# Tuning a minibinder against MoaE

The target is molybdenum cofactor biosynthesis protein MoaE from a Candidatus Bathyarchaeota archaeon.

Target sequence: MWDVKIYEGPVDLPIGQVIASVRENPELDEAGCIALYLGIVRGVSEDGREVESFLVEGDRDEVEKLLRHLAARLEGRWGVIDVRIHLVMGRLSVGDPILLVVVAGEYREDVLQAVKDAVDAIKSLKVLRKTEVLRQGE

Starting binder: MIETLEDLVDAALSLADEEGASDDDILLVLERINDSDDDRDWRFRAIFPRIGKSFDLYADDDGELHIEEV

Modelled complex:
């Protein structure tokens, strides 16, 4: 099972509702592991400069289509039970949620690989433009 | 009192705030102990990559939360 949802942000991600939806999966009694990744707008960039905001832009329909394909592929490749991807688009502030990935599966190793692959793929997605806007110039 | 997986997730999010990691990515790994249907039989690891800290969380038989830095 898999699902994808895109939000126009800033919004809070419904983490409790997503977990409840995963728990309703009829195959969940086979799960030995659930992993949850929550991506947050950081206050300091990789090179130490203060972040003011984070822009997440792209064609919503194209991004959703590619994320649905990604979720389905990860489920098949790793043999996991459930894959959920929730993405926030728009102009986001420091501390705002950007991305929620939830994966449930029988084996911890497969679950963690699916999460890692999901996060890596989303960070590399060319149709999804991600820009850190730095505070006070340089 | 910890009764559900959602309670453990909420505890891990509160821990992020207490550790000064509220603007850090969070990885939560929940593993089932035994074939129990009880949510308290899950073991929970919270990982905060930017501050480089990890914690084990679990609920005891009374529903009390235990947290240990790993």
């Amino acid at each position: 099972m898999w699902d994808v949802k895109i939000y126009e942000g800033p919004v809070d991600l419904p983490i409790g509702q997503v977990i409840a939806s995963v728990r309703e999966n009829p195959e969940l009694d086979e799960a030995g592991c659930i992993a949850l990744y929550l991506g947050i707008v950081r206050g300091v960039s990789e090179d130490g400069r203060e972040v003011e905001s984070f822009l997440v832009e792209g064609d919503r329909d194209e991004v959703e289509k590619l994320l649905r394909h990604l979720a389905a592929r990860l489920e098949g490749r790793w043999g996991v039970i459930d894959v959920r991807i929730h993405l926030v688009m728009g102009r986001l502030s420091v501390g705002d949620p950007i991305l929620l990935v939830v994966v449930a599966g029988e084996y911890r190793e497969d679950v963690l690989q699916a999460v890692k692959d999901a996060v890596d793929a989303i960070k590399s997605l060319k149709v999804l433009r991600k820009t850190e806007v730095l505070r006070q110039g340089e | 009192m910890i009764e559900t997986l959602e309670d453990l997730v909420d505890a891990a999010l509160s821990l992020a705030d207490e550790e000064g990691a509220s603007d850090d990515d969070i990885l939560l790994v929940l593993e089932r102990i035994n074939d129990s249907d009880d949510d308290r039989d899950w073991r929970f690891r919270a990982i905060f990559p930017r501050i480089g800290k990890s914690f084990d969380l679990y609920a005891d038989d009374d529903g009390e939360l235990h947290i240990e830095e790993v």

All structures and binding changes here are computed predictions, with no measurement to confirm them.

## 1. I26V/R50E

Is I26V/R50E favourable for binding? It is predicted to be strongly unfavourable, so the starting binder remains the working design. Binder position 26, on the first strand, keeps its backbone hydrogen bond with target L38, but the shorter valine stops packing against that residue. In a binder loop, E50 turns like-charge repulsion with target R42 into a salt bridge. That looks helpful, so the lost packing may matter more, though neither mutation is tested alone.

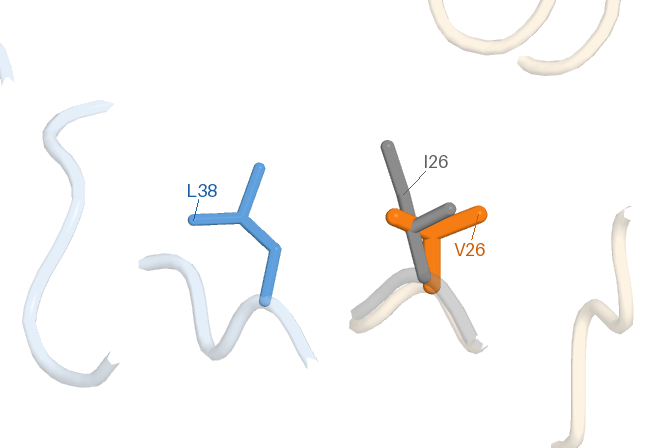
I26V beside target L38, with the old side chain gray, the new one orange and the target blue. Only one of the repeated predictions is pictured each time, with dashes for its possible hydrogen bonds; a bond that most other predictions lack is treated as absent in the text.

## 2. L30P/R50S

Does L30P/R50S improve, impair or maintain binding? It likely impairs it severely, and no reliable complex is predicted. Binder L30 rests against target I34 and pairs with its backbone. Proline lacks an amide hydrogen and fits strands poorly, so it probably disrupts this pairing. The effect of serine near target R42 cannot be separated out.

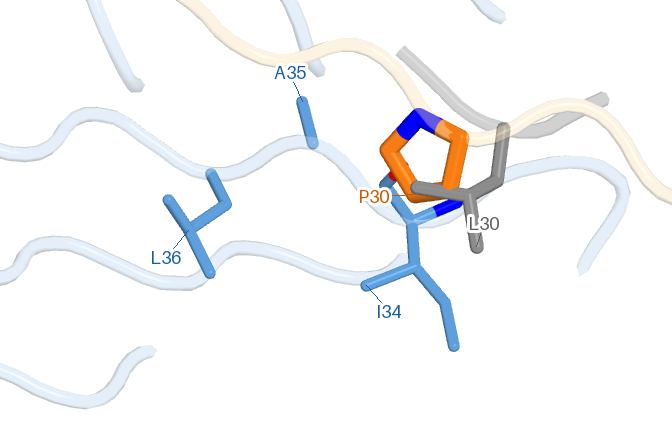
L30P with target I34, A35 and L36.

## 3. L5W/V29Q/R32L

Which way does binding move with L5W/V29Q/R32L? Predicted binding goes down. On the binder's helix, W5 reaches target G16, I19, A20 and R23, while Q29 on the strand keeps touching target L112, now with a polar side chain. Binder L32 loses arginine's hydrogen bonds to the backbone of target L28 and A31, along with the pairing to G32. Packing by binder V9, L27 and E31 also disappears, and these losses plausibly outweigh the gains.

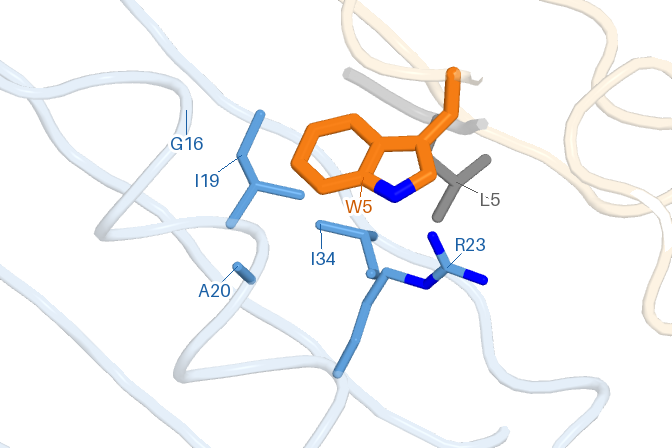
L5W among target G16, I19, A20, R23 and I34.

## 4. E18D/A21L/S22A

Should E18D/A21L/S22A bind worse than the working design? Yes, it is predicted to. Binder positions 18, in the helix, and 21, in the following loop, make no lasting target contact, and position 22 only grazes target I40 and G95 before and after. The contacts do not explain the decline.

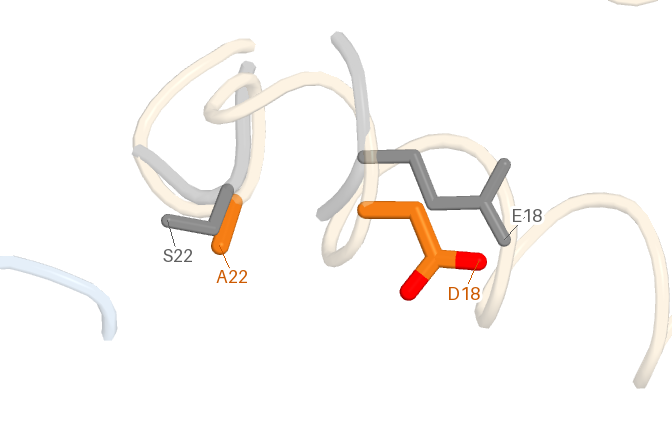
S22A and E18D, with no target residue near enough to draw.

## 5. D25H/E31A

Does D25H/E31A weaken or strengthen binding? Modelled binding weakens sharply, and the binder's placement becomes uncertain. Binder D25, just before the first strand, hydrogen-bonds to target Y37 and the backbone of I40. Near the strand's other end, E31 forms a salt bridge with target R108. Removing both carboxylates probably loosens both ends at once.

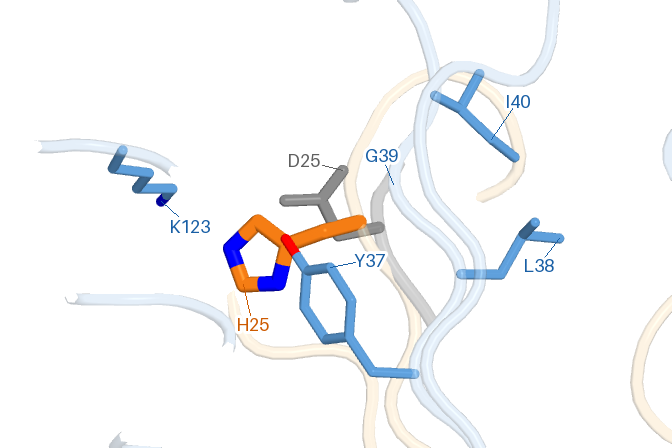
D25H with target Y37, L38, G39, I40 and K123.

## 6. L28R/R32M

Is L28R/R32M favourable or unfavourable? The prediction is very unfavourable, with no dependable bound structure. Binder L28 lies mid-strand, pairing with and packing against target L36, a hydrophobic neighbour that seems ill suited to arginine. Methionine at binder position 32, meanwhile, cannot offer arginine's side-chain hydrogen bonds to the target backbone.

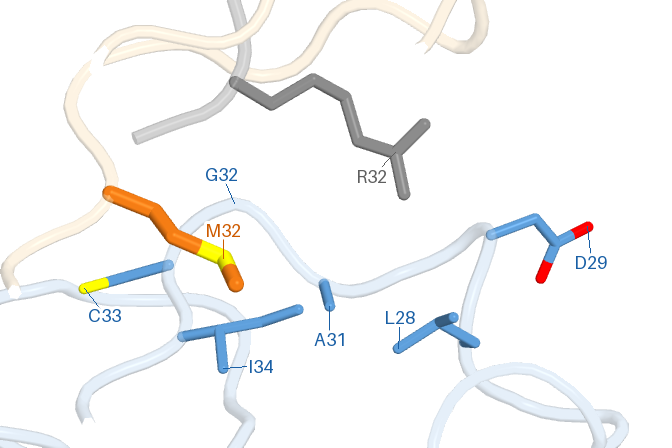
R32M laid onto the earlier design's pose, near target L28, A31 and G32.

## 7. S22Q/V29I

Would you expect S22Q/V29I to improve, impair or maintain binding? It is expected to improve it, and this variant becomes the working design. Binder Q22, like serine, only brushes target I40 and G95. Binder I29 keeps valine's contact with target L112, and its extra carbon may fill that hydrophobic site better. The contacts show no clear gain, however, and binder D23 loses its hydrogen bond to target G43.

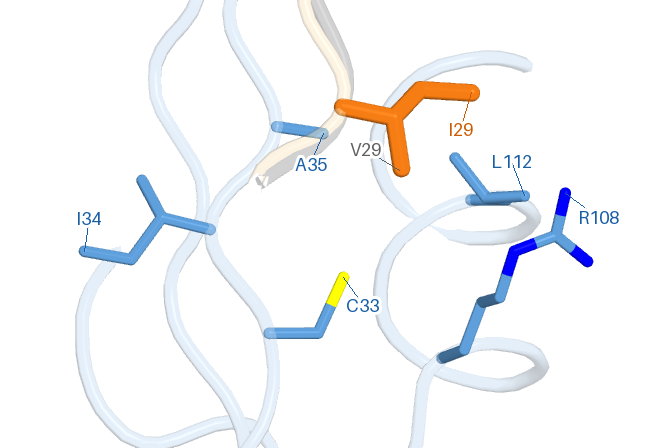
V29I with target C33, I34, A35, R108 and L112.

## 8. L5I/R50D

In which direction does L5I/R50D shift binding? The computed shift is steeply downward, and no trustworthy complex emerges. In the working design, L5 leans on target R23, and R50 hardly reaches target R42. Beta-branched isoleucine may suit the helix less well, but these modest contacts leave so large a drop unexplained.

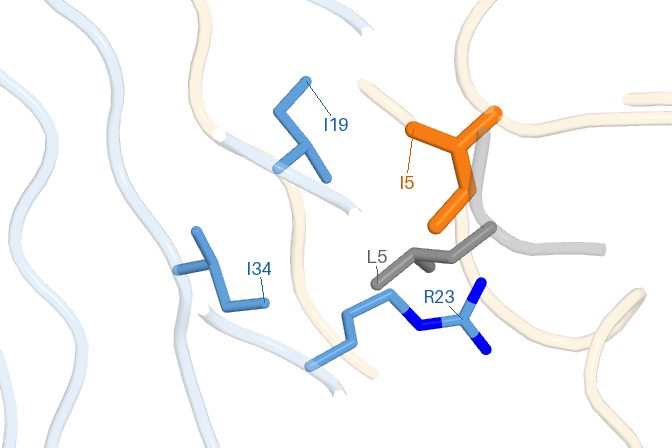
L5I beside target I19, R23 and I34.

## 9. I29M/L30F

Would I29M/L30F bind less well than the working design? Yes, its predicted binding is worse. Binder M29 touches target R108 as well as L112, and F30 preserves leucine's packing and backbone bond with target I34. Elsewhere, binder D25 gains a salt bridge to target K123, while I26 stops packing against target L38. The larger side chains may shift how the strand sits.

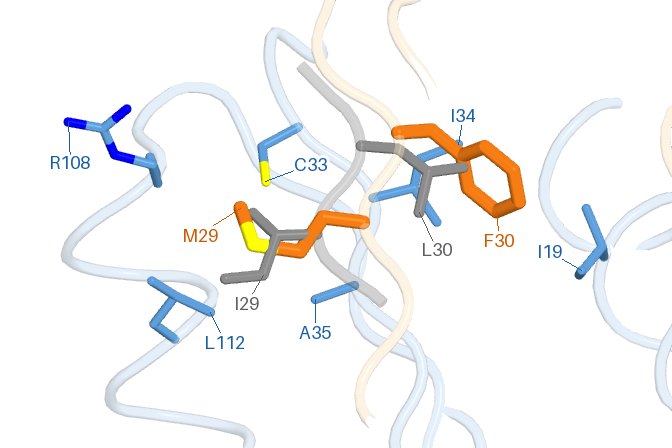
I29M/L30F with target I19, I34, R108 and L112.

## 10. D23L/D24S/D25E

Does D23L/D24S/D25E strengthen or weaken binding? It is predicted to weaken it greatly. In this binder loop, L23 gives up contact with target V94, while S24 gains a backbone bond with target I40 and contact with R42. The longer E25 keeps its bond to target Y37 and reaches K123, but loses aspartate's bond to the I40 backbone. The loop's original geometry may be worth more than the new contacts.

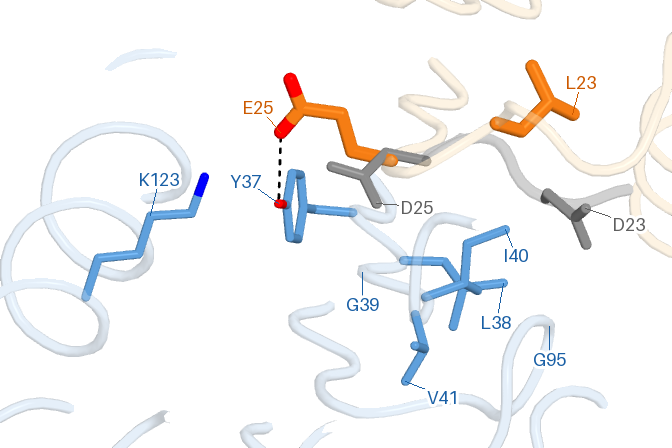
D25E and D23L near target Y37, I40, V41 and K123.

## 11. D24S/L30A/D37K

Is D24S/L30A/D37K favourable for binding? It is computed to be favourable, and all three mutations join the working design. Binder loop residue D37 sits near the like charge of target D29, and lysine converts that repulsion into a salt bridge, a plausible source of the gain. Binder A30 still touches and pairs with target I34, S24 remains marginal, and D23 recovers its bond to target G43. No mutation can be credited alone.

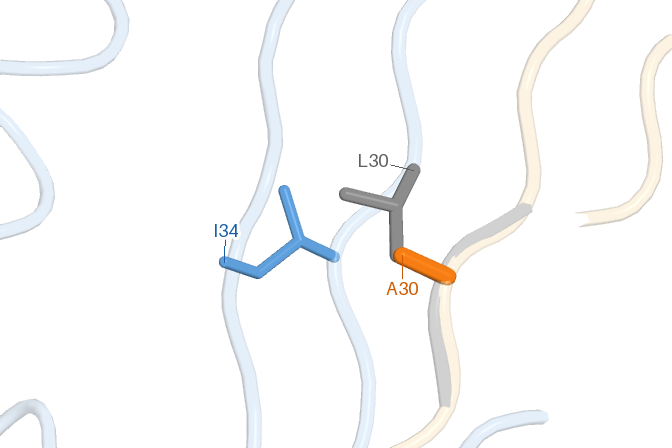
L30A beside target I34.

## 12. L5F/L28V

Will L5F/L28V improve, impair or maintain binding? The prediction is an improvement, so both mutations carry forward. Binder F5 keeps leucine's contacts with target I19 and R23 and extends to I34, suggesting that the ring bridges the target's helix and strand. Binder V28, a residue well suited to strands, retains the pairing and packing with target L36. The gain comes despite some lost packing by binder E6 and W42.

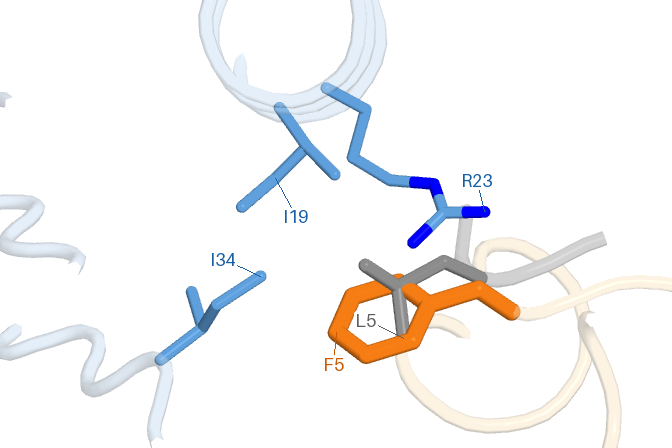
L5F with target I19, R23 and I34.

## 13. F5K/I29V/A30R

Which way does F5K/I29V/A30R take binding? Predicted binding falls a long way, leaving no convincing bound arrangement. Binder F5 and A30 both adjoin target I34, so lysine and arginine probably force charges into a hydrophobic patch, with K5 also near the positive target R23. Valine at binder position 29 shortens the side chain facing target L112.

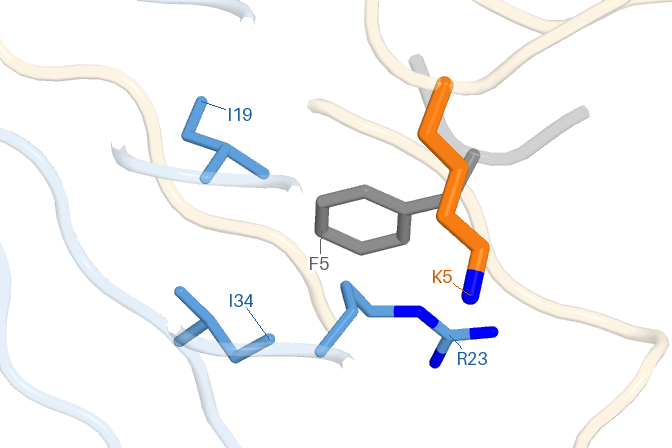
F5K near target I19, R23 and I34.

## 14. D23T/S24D

Should D23T/S24D bind worse than the working design? No, it is predicted to bind about as well, and the working design stays unchanged. Binder T23 trades aspartate's contact with target R42 and bond to G43 for packing against V94. Binder position 24 skims target I40 either way. Both positions seem to tolerate these small polar residues.

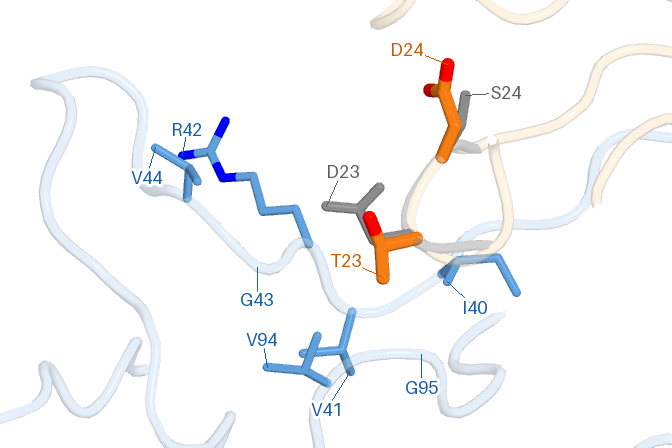
D23T/S24D with target I40, R42, G43 and V94.

## 15. E31F/W42E

Does E31F/W42E weaken or strengthen binding? Modelled binding is far weaker, and the binder cannot be placed reliably. Phenylalanine cannot reproduce the salt bridge from binder E31 to target R108. On the binder's second strand, glutamate replaces a tryptophan that covers the nonpolar target C33 and I34. Either mismatch could drive the loss.

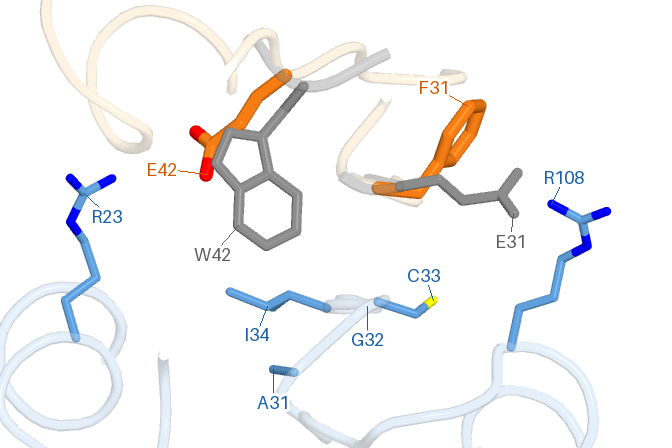
E31F/W42E with target C33, I34 and R108.

## 16. S24R/R50K

Does S24R/R50K move binding up or down? The predicted direction is down, so neither mutation is kept. Binder R24 makes only glancing contact with target I40 and R42, and K50 loses arginine's faint contact with target R42 and V44. Positive charge at position 24 may repel target R42, but such light contacts settle little.

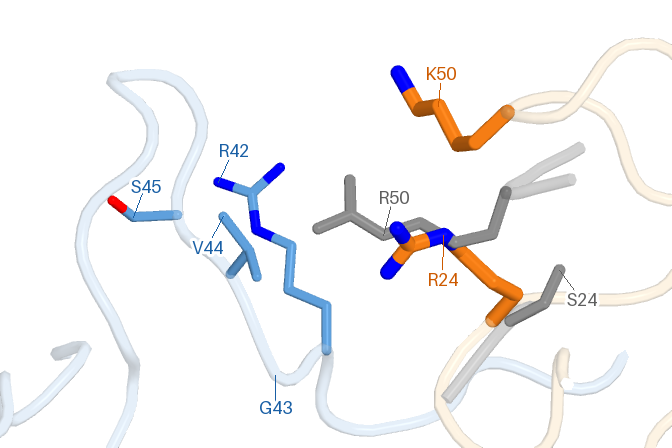
R50K and S24R near target R42, G43, V44 and S45.

## What the target wants

The best design carries L5F/S22Q/D24S/L28V/V29I/L30A/D37K and is predicted to bind far better than the start, with a confidently modelled interface.

Final binder: MIETFEDLVDAALSLADEEGAQDSDILVIAERINDSKDDRDWRFRAIFPRIGKSFDLYADDDGELHIEEV

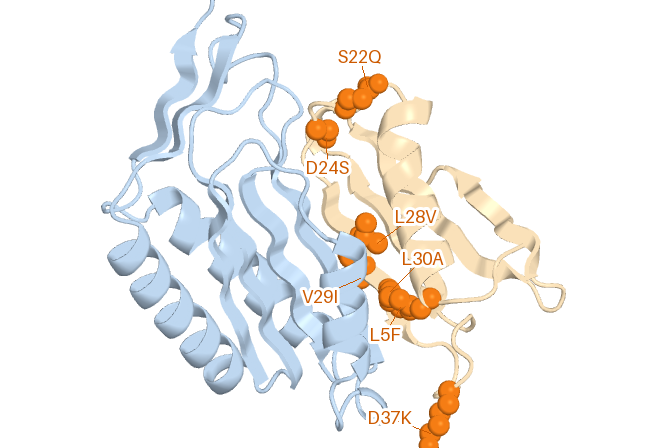
The whole final complex, with the target pale blue, the binder pale orange and side chains that differ from the start as orange spheres.

The predictions favour a binder strand whose positions 26, 28, 30 and 32 pair with the backbone of target L38, L36, I34 and G32. Compact hydrophobic side chains suit it: isoleucine at 26 and 29, valine at 28 and alanine at 30. Binder F5 and W42 add aromatic cover around target I34.

Around this core, the favoured polar groups have specific partners. Binder D25 bonds to target Y37 and I40, and binder R32 to the backbone of target L28 and A31. Binder E31 meets target R108, binder K37 meets target D29, and binder E6 and D39 meet target R23.

The predictions argue against proline in the pairing strand, charges at binder positions 5, 28, 30 or 42, and replacing D25, E31 or R32. Every variant that replaces binder R50 also fares worse, even with a new salt bridge, so arginine is the cautious choice there. Because the mutations always come in groups, each single-position preference remains an inference.